User: The target is a rubrerythrin diiron-binding domain-containing protein from an unclassified Candidatus Omnitrophota bacterium.
Target sequence: MNILDHAMQIEKEGEQIYREFATASPSEELSTVFNWLADAELRHFELFRSMKDQQFPALEESPLLENVVNVFQKIKENKDHNSFKSNKGDVYKRALSIEEKMAAFYNEKAEESDDANKKEIFKKIALEEKRHQHIIENIINLVNNPEIWIKEGKFREILDFYPL
Starting nanobody, with both chains numbered sequentially: QVQLQESGGGLVQAGGSLRLSCAASGRIYIVFYMGWFRQAPGKEREFVAAVEGFMGDTYNADSVKGRFTISRDNAKNTVSLQMNSLKPEDTAVYYCAADLRDSIEEEDFDYWGQGTQVTVSS

Computed backbone of the complex, before any changes:
């Protein structure tokens, strides 16, 4: 299987897994975040499909991190920690593992690529997958320790991984 | 939460081939690994092969390397074990298992099928 077909398969499976997490989510806020993560994976799928057709569209900056931070801020301001009290973050460890594996895969393929355009795209997508990792880590912290999460409010640190 | 059902076991002559299948249902999106273990009469259960549920990396015990191939079909939520060049010492009950802890150690597999008998005659 060539690398673009493999990347498309990985991204499609990632999208589908995030749709499952969204459906199983304990809250509309987390469901929205998981659907945005799914949409991001679908966008990567479409980018790789375009590259198979020798088209190299720019990977436009997504408002994902800013949108997620706004949702997290709303959760903190509502102080509704009881909505998350019965959840276990362990179920989200699968999502974290998926993001770690995708970032590693794309970094590896960037290092192996002699084509400067493909190398740059793989690096940018690997960075986006790392941003997804930080979102998932924040969700795990929220569901495991919602009272501490609401009190400390450190979720804004995910913006530090934005290349602005 | 995850249910596993094996199929494909049976009697086969040494040197022959057999394909086991494991159908998974339930909360499959949280599974890290699916794999196969086997237990011969009077012996401890041992690892045979596993596949990582997302990237598809496979792991094989040394005793079956080159002869057994594990594969997955995420569209059908199935994992298969293709067993070639079978030997009498491969005779065992084969168990499908699912792991929720990013590890292929036997104690980390949380869900198990009922097992399917494979018998290799000499």
């Amino acid at each position: 299987m060539n690398i673009l077909d493999h990347a498309m398969q990985i991204e499609k499976e990632g999208e589908q897994i995030y749709r499952e997490f969204a459906t199983a989510s304990p809250s509309e806020e987390l469901s929205t975040v998981f659907n945005w993560l799914a949409d991001a994976e679908l966008r990567h799928f479409e980018l790789f499909r375009s590259m198979k057709d020798q088209q190299f569209p720019a990977l436009e900056e997504s408002p994902l991190l800013e949108n997620v931070v706004n949702v997290f801020q709303k959760i903190k301001e509502n102080k509704d920690h009881n909505s998350f009290k019965s959840n276990k973050g362990d179920v989200y460890k699968r999502a974290l593992s998926i993001e770690e594996k995708m970032a590693a895969f794309y970094n590896e393929k960037a290092e192996e690529s002699d084509d400067a355009n493909k190398k740059e795209i793989f690096k940018k997508i690997a960075l986006e997958e790392k941003r997804h990792q930080h979102i998932i880590e924040n969700i795990i912290n929220l569901v495991n320790n919602p009272e501490i999460w609401i009190k400390e409010g450190k979720f804004r640190e995910i913006l530090d991984f934005y290349p602005l | 939460q995850v249910q596993l059902q094996e199929s494909g076991g049976g009697l086969v002559q040494a040197g022959g081939s057999l394909r086991l299948s494991c159908a998974a249902s339930g909360r499959i999106y949280i599974v890290f690994y699916m794999g196969w273990f086997r237990q011969a009469p009077g012996k401890e259960r041992e690892f045979v092969a596993a596949v990582e549920g997302f990237m598809g990396d496979t792991y094989n015990a040394d005793s079956v390397k080159g002869r057994f191939t594990i594969s997955r079909d995420n569209a059908k939520n199935t994992v298969s074990l293709q067993m070639n060049s079978l030997k009498p010492e491969d005779t065992a009950v084969y168990y499908c298992a699912a792991d929720l802890r990013d590890s292929i150690e036997e104690e980390d597999f949380d869900y198990w099928g009922q097992g399917t008998q494979v018998t290799v005659s000499s």
Structures and rankings alike are computed, so any effect on binding described here is a prediction, not a measurement. The starting nanobody is the first template. What happens with Arg27Lys, Val31Ile and Phe32Tyr, all in CDR1?

Model: In the template, Arg27 only grazes the target's Val91, Val31 makes a backbone hydrogen bond to the target's Arg94, and Phe32 packs against the target's Lys93, Arg94 and Ser97. The variant ranks far worse, so the template stays. The model finds no dependable placement for it, leaving no new contacts to read. All three swaps are mild, and the old contacts don't explain so large a drop.

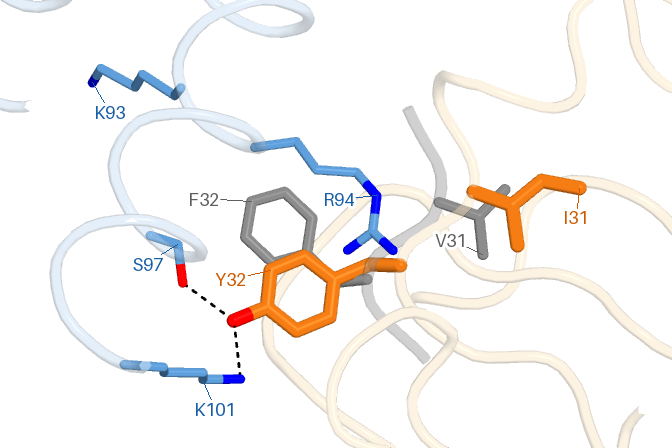
Close-up of Phe32Tyr and Val31Ile, with old side chains in gray, new ones in orange and the target's Lys93, Arg94, Ser97 and Lys101 in blue. Here and below, any dashes link polar atoms that lie close in one sampled model; the text counts only contacts that most of the models share.

User: Keep Phe32Tyr, but pair it with Ile28Thr in CDR1 and Glu105Asp in CDR3. How does that compare?

Model: Phe32 has the packing just described, while Ile28 and Glu105 have no steady contact with the target. This variant also ranks far worse, and the template is unchanged. Its predicted position on the target is too uncertain to interpret, and nothing in the template's contacts accounts for the result.

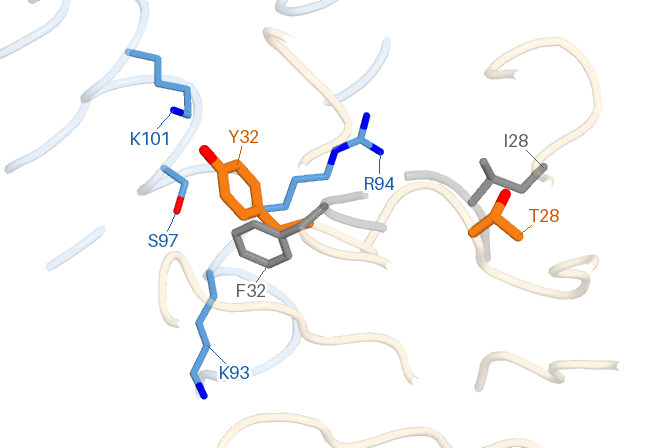
Close-up of Phe32Tyr and Ile28Thr near the target's Lys93, Arg94, Ser97 and Lys101.

User: What about Ile30Asn and Phe32Leu in CDR1, with Phe54Tyr in CDR2?

Model: Ile30 lightly touches the target's Val91 and Arg94. Phe54 is more deeply involved, packing on the target's Ile10, Glu13, Ile17, Ile98 and Met102. With these swaps the design ranks far worse and is dropped, its complex unresolved. One possible reason is that tyrosine's hydroxyl brings polarity to a largely greasy patch, though the three swaps can't be separated.

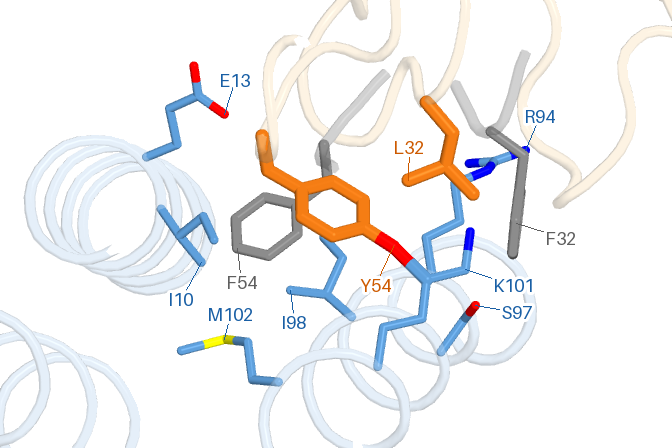
Close-up of Phe54Tyr and Phe32Leu near the target's Ile10, Glu13, Arg94, Ser97, Ile98, Lys101 and Met102.

User: Now Arg27Ser and Tyr29Val in CDR1, plus Glu52Thr in CDR2?

Model: Tyr29 packs on the target's Glu20 and Phe21. Glu52 forms a salt bridge with the target's Arg94 and packs on its Lys101; Arg27 has only that slight touch on Val91. The result is far worse, and the template holds. No trustworthy arrangement emerges. Losing Glu52's negative charge opposite two basic target residues may contribute.

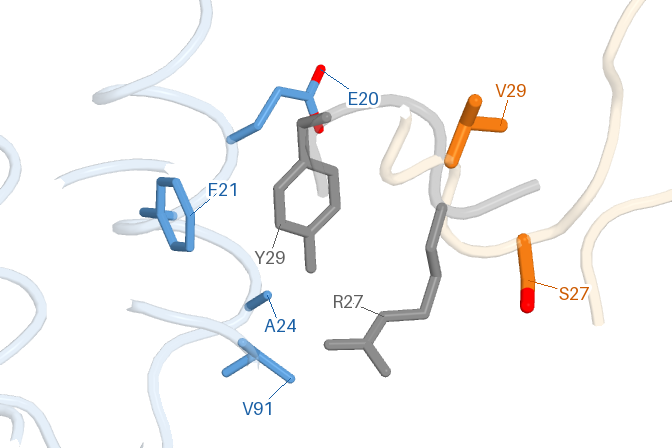
Close-up of Tyr29Val and Arg27Ser, laid onto the earlier design's pose, near the target's Glu20, Phe21, Ala24 and Val91.

User: Next, Val31Asp in CDR1 with Phe54Asp and Met55Ile in CDR2?

Model: Val31 contributes its backbone hydrogen bond to the target's Arg94, Phe54 its broad packing, and Met55 packing on the target's Ile10, Lys101 and Phe105. The variant ranks far worse and isn't carried forward; the model can't settle how it would sit. Asp54 would put a charge among the target's isoleucines and Met102, a plausible source of trouble.

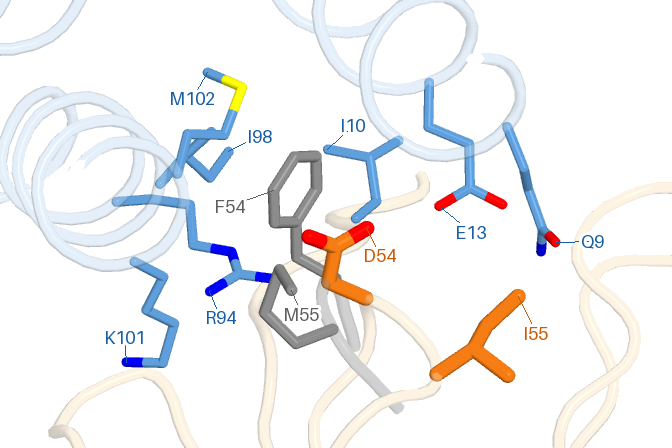
Close-up of Phe54Asp and Met55Ile, laid onto the earlier design's pose, near the target's Gln9, Ile10, Glu13, Arg94, Ile98, Lys101 and Met102.

User: And Tyr29Phe, Phe32Leu and Phe54Asn together?

Model: These replace three packing residues: Tyr29 against the target's Glu20 and Phe21, Phe32 against Lys93, Arg94 and Ser97, and Phe54 against the patch around Ile10 and Ile98. Again the ranking is far worse, the template remains, and no reliable interface can be described. Asparagine's polar side chain is probably a poor match for the apolar surroundings of position 54.

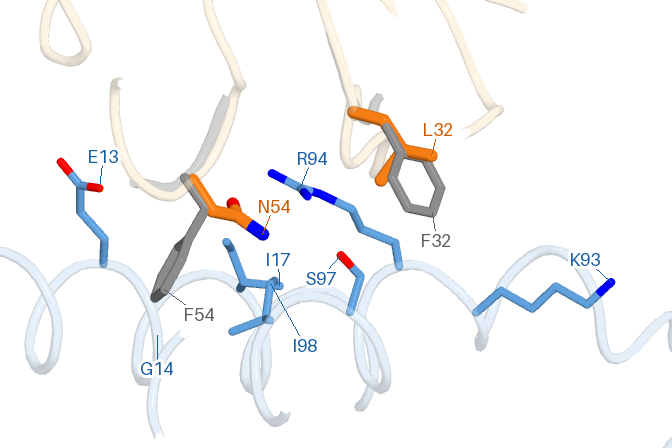
Close-up of Phe54Asn and Phe32Leu, laid onto the earlier design's pose, near the target's Glu13, Gly14, Ile17, Lys93, Arg94, Ser97 and Ile98.

User: How does a pair do: Ile30Ser in CDR1 and Met55Phe in CDR2?

Model: Ile30 makes light contact with the target's Val91 and Arg94, and Met55 packs on Ile10, Lys101 and Phe105. The pair ranks worse, though not by the wide margin of the earlier variants, and the template stands. The predicted pose is still not firm enough to show new contacts. Phenylalanine's bulkier ring may be harder to accommodate than methionine, but Ile30Ser could matter too.

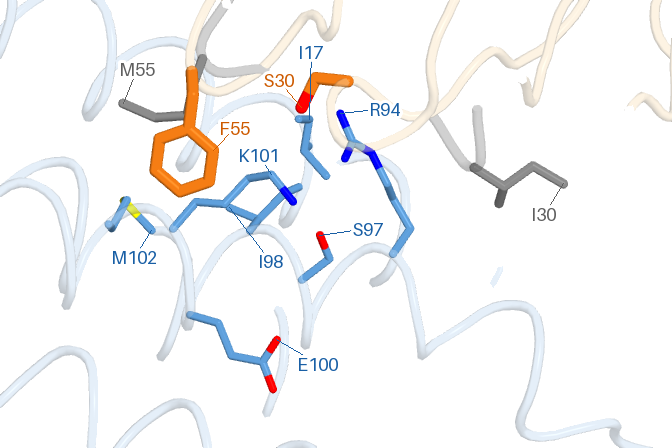
Close-up of Met55Phe and Ile30Ser, laid onto the earlier design's pose, near the target's Ile17, Arg94, Ser97, Ile98, Glu100, Lys101 and Met102.

User: Try Tyr29Asn, Phe32Trp and Glu52Asp.

Model: Two aromatic packing residues change, along with the acid that pairs with the target's Arg94. This ranks far worse, so nothing is carried forward, and the modelled complex is too unsure to yield contacts. Asn29 gives up the aromatic ring that lies against the target's Phe21, which may hurt; the other swaps leave that unproven.

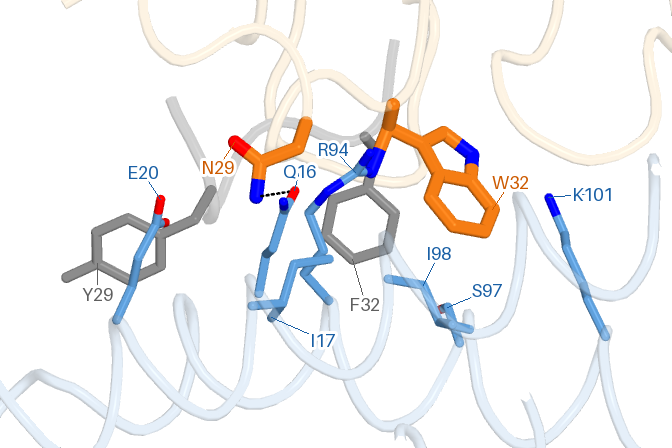
Close-up of Phe32Trp and Tyr29Asn near the target's Gln16, Ile17, Glu20, Arg94, Ser97, Ile98 and Lys101.

User: Then Phe32Tyr with Phe54Leu?

Model: Phe32 packs on the target's Lys93, Arg94 and Ser97; Phe54 packs on Ile10, Glu13, Ile17, Ile98 and Met102. This variant ranks better and becomes the template. Tyr32 now hydrogen-bonds to the backbone of the target's Lys93 and Arg94 while still packing on Arg94 and Ser97. Leu54 keeps its neighbors except Ile17. Elsewhere, Arg27 gains a salt bridge with the target's Asp90, and Ile30 packs on Asp90 and Val91. The hydroxyl of Tyr32 likely helps by adding polar contacts without losing the ring, but the pair was tested together.

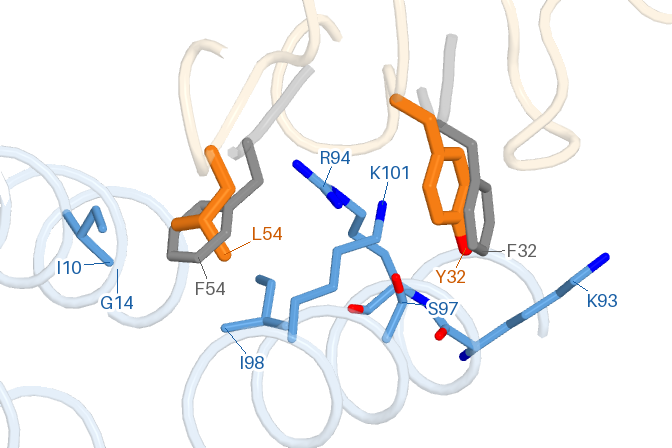
Close-up of Phe54Leu and Phe32Tyr near the target's Ile10, Gly14, Lys93, Arg94, Ser97, Ile98 and Lys101.

User: On that template, what do Ile28Thr, Glu52Asp and Asp102Glu do?

Model: Ile28 still lacks a steady partner. Glu52 now forms salt bridges with the target's Arg94 and Lys101, and Asp102 in CDR3 hydrogen-bonds to Ser97 and forms a salt bridge with Lys101. The variant ranks far worse, and the template is kept. Its placement can't be trusted. Both acidic positions keep their charge, so the contacts offer no clear explanation.

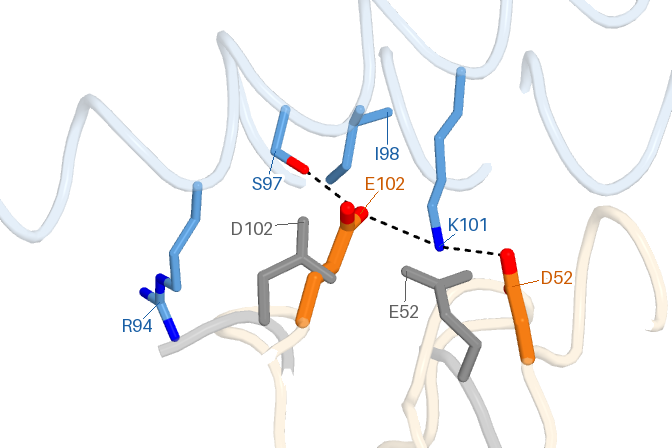
Close-up of Asp102Glu and Glu52Asp near the target's Arg94, Ser97, Ile98 and Lys101.

User: Asp102Glu again, now with Gly53Ile in CDR2 and Glu105Asp in CDR3?

Model: Gly53 only brushes the target's Glu13 and Arg94, Asp102 contacts Ser97 and Lys101, and Glu105 has no steady contact. This one ranks better and is the new template. Ile53 packs on the target's Glu13. Glu102 keeps the hydrogen bond to Ser97 and packs on Lys101, but sits near the like-charged Glu100. Tyr32 loses its backbone hydrogen bonds and Glu52 its salt bridge with Arg94. Ile53's larger side chain may help by adding packing, yet the contacts as a whole don't settle why the design improves.

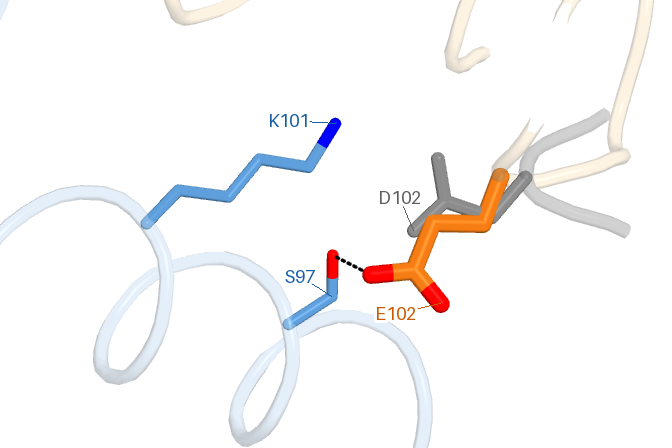
Close-up of Asp102Glu near the target's Ser97 and Lys101.

User: Back in CDR1, what about Arg27Asn and Tyr29Asp?

Model: Arg27 pairs with the target's Asp90, despite having the like-charged Lys88 nearby, and Tyr29 packs on Glu20, Phe21 and Ala24. The swaps rank far worse; the template is retained, and the model offers no clear binding arrangement. Asp29 would bring a negative charge close to the target's Glu20, a likely source of repulsion.

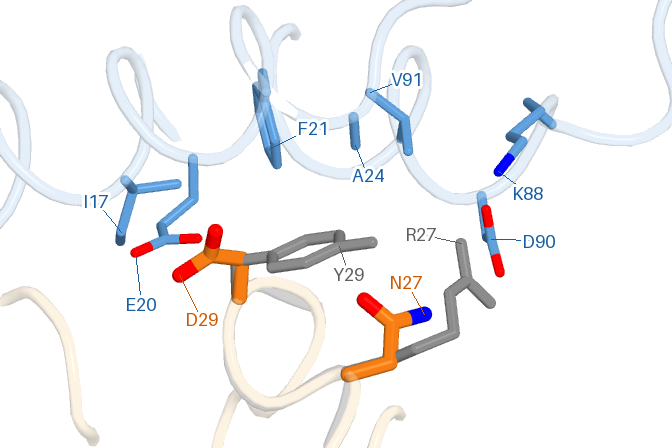
Close-up of Tyr29Asp and Arg27Asn, laid onto the earlier design's pose, near the target's Ile17, Glu20, Phe21, Ala24, Lys88, Asp90 and Val91.

User: Tyr29Phe, Val31Thr and Leu54Ser?

Model: Tyr29 has the packing just given, Val31 its backbone hydrogen bond to the target's Arg94, and Leu54 packs on Ile10, Glu13, Ile98 and Lys101. The outcome is far worse, with no change of template and no convincing complex. Ser54 is small and polar, so it probably can't replace leucine's greasy packing.

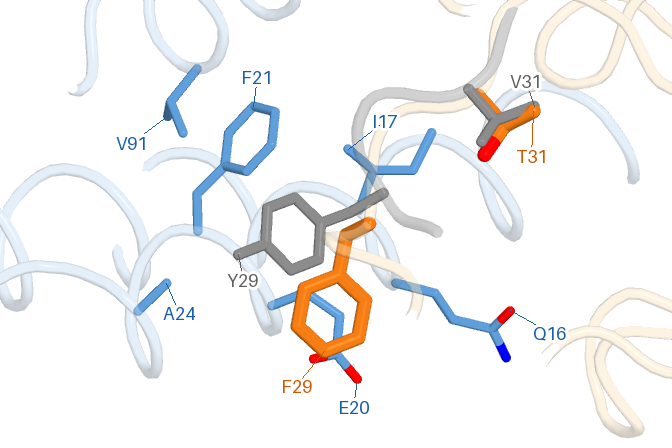
Close-up of Tyr29Phe and Val31Thr, laid onto the earlier design's pose, near the target's Gln16, Ile17, Glu20, Phe21, Ala24 and Val91.

User: Suppose three positions return to their starting residues: Ile53Gly, Leu54Phe and Glu102Asp.

Model: That gives up Ile53's packing on the target's Glu13, Leu54's aliphatic contacts, and Glu102's contacts with Ser97 and Lys101. The variant ranks far worse and is set aside, with its pose unresolved. It differs from the starting design only by Tyr32 and Asp105, so these residues don't guarantee a gain by themselves. The contacts don't show which reversal matters.

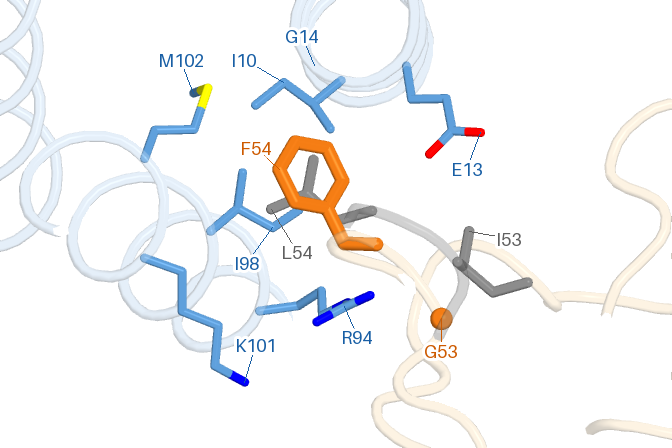
Close-up of Leu54Phe and Ile53Gly near the target's Ile10, Glu13, Gly14, Arg94, Ile98, Lys101 and Met102.

User: Ile28Thr and Glu52Asp once more, this time with Asp99Ser in CDR3?

Model: Only Glu52 has a steady contact here, a salt bridge with the target's Lys101. The variant ranks better and takes over as the template. Asp52 preserves that salt bridge, Thr28 comes just within reach of Glu20, and Ser99 stays without a steady contact. Tyr33 gains a hydrogen bond to Lys101, and Glu102 gains a salt bridge with it while no longer crowding Glu100. More polar and acidic contact with a positively charged lysine is a sensible explanation, though not a proven one.

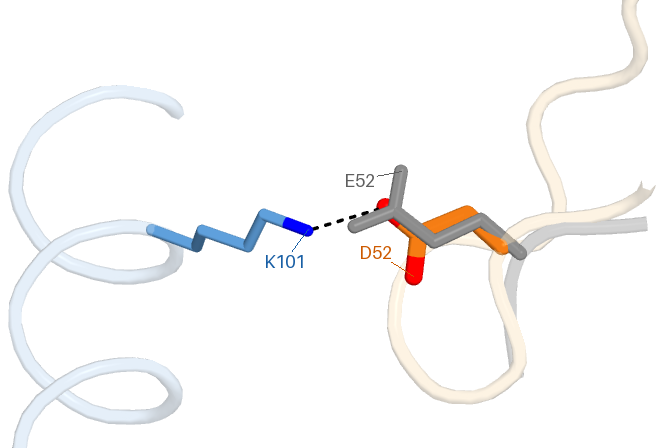
Close-up of Glu52Asp near the target's Lys101.

User: And Val31Ile, Asp52Glu and Leu54Phe on this template?

Model: Val31 holds its backbone hydrogen bond to the target's Arg94, Asp52 pairs with Lys101, and Leu54 packs on Ile10, Glu13 and Ile98. The variant ranks worse, so the template survives. Here the pose is readable: Ile31 keeps the hydrogen bond, Glu52 bridges both Arg94 and Lys101, and Phe54 reaches Gly14, Ile17 and Met102 as well. Tyr33 loses its hydrogen bond to Lys101, but the wider contacts elsewhere leave the drop largely unexplained.

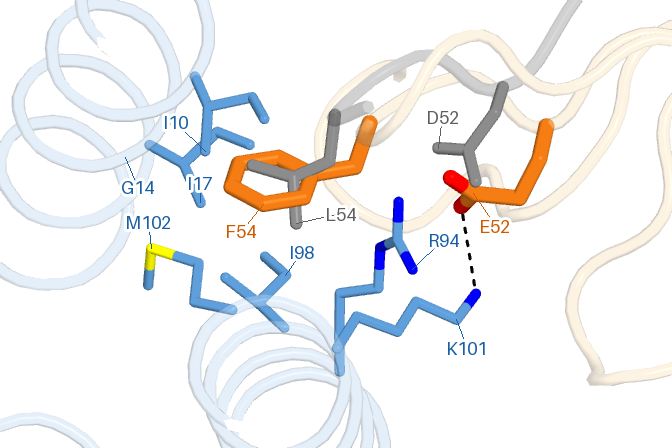
Close-up of Leu54Phe and Asp52Glu near the target's Ile10, Gly14, Ile17, Arg94, Ile98, Lys101 and Met102.

User: Which design finishes best?

Model: The one with Thr28, Asp52 and Ser99, which ranks far better than the starting design.
Best design: QVQLQESGGGLVQAGGSLRLSCAASGRTYIVYYMGWFRQAPGKEREFVAAVDILMGDTYNADSVKGRFTISRDNAKNTVSLQMNSLKPEDTAVYYCAASLRESIDEEDFDYWGQGTQVTVSS

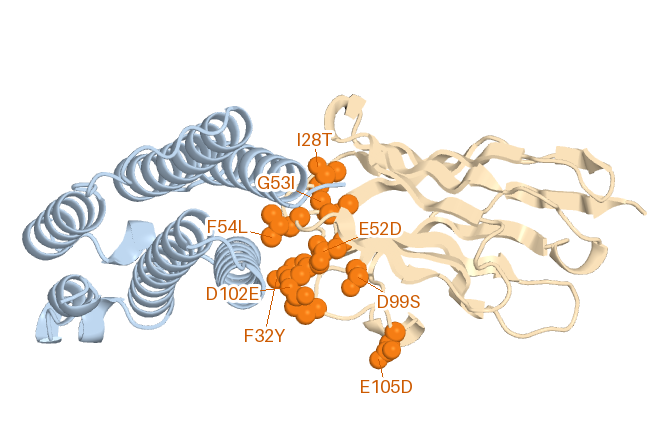
The whole final complex, with the target in pale blue, the binder in pale orange and the side chains that differ from the start as orange spheres.

User: So what does this target want from a binder?

Model: The predictions favor greasy contact flanked by well-placed charge. At binder position 54, leucine suits the target's Ile10 and Ile98; Asp, Asn, Ser and Tyr appear only in losing combinations, and phenylalanine is workable but not favored. Met55 is best kept, since neither Ile nor Phe succeeds there. Tyr29 should stay aromatic, and preferably tyrosine, against the target's Phe21: even Phe appears only in losing sets.

Tyr32 combines a ring with a hydroxyl beside the target's Arg94, though it also occurs in failures. Acidic residues at 52 and 102 suit the target's Lys101, with Asp52 and Glu102 in the best design. Arg27 complements Asp90, and residue 31 matters at least for its backbone hydrogen bond to Arg94.

What to avoid is charge or small polar groups at 54 and 29, and loss of the acid at 52. These remain tentative lessons, because every variant combines swaps, and the same swap can appear in both a better and a worse design.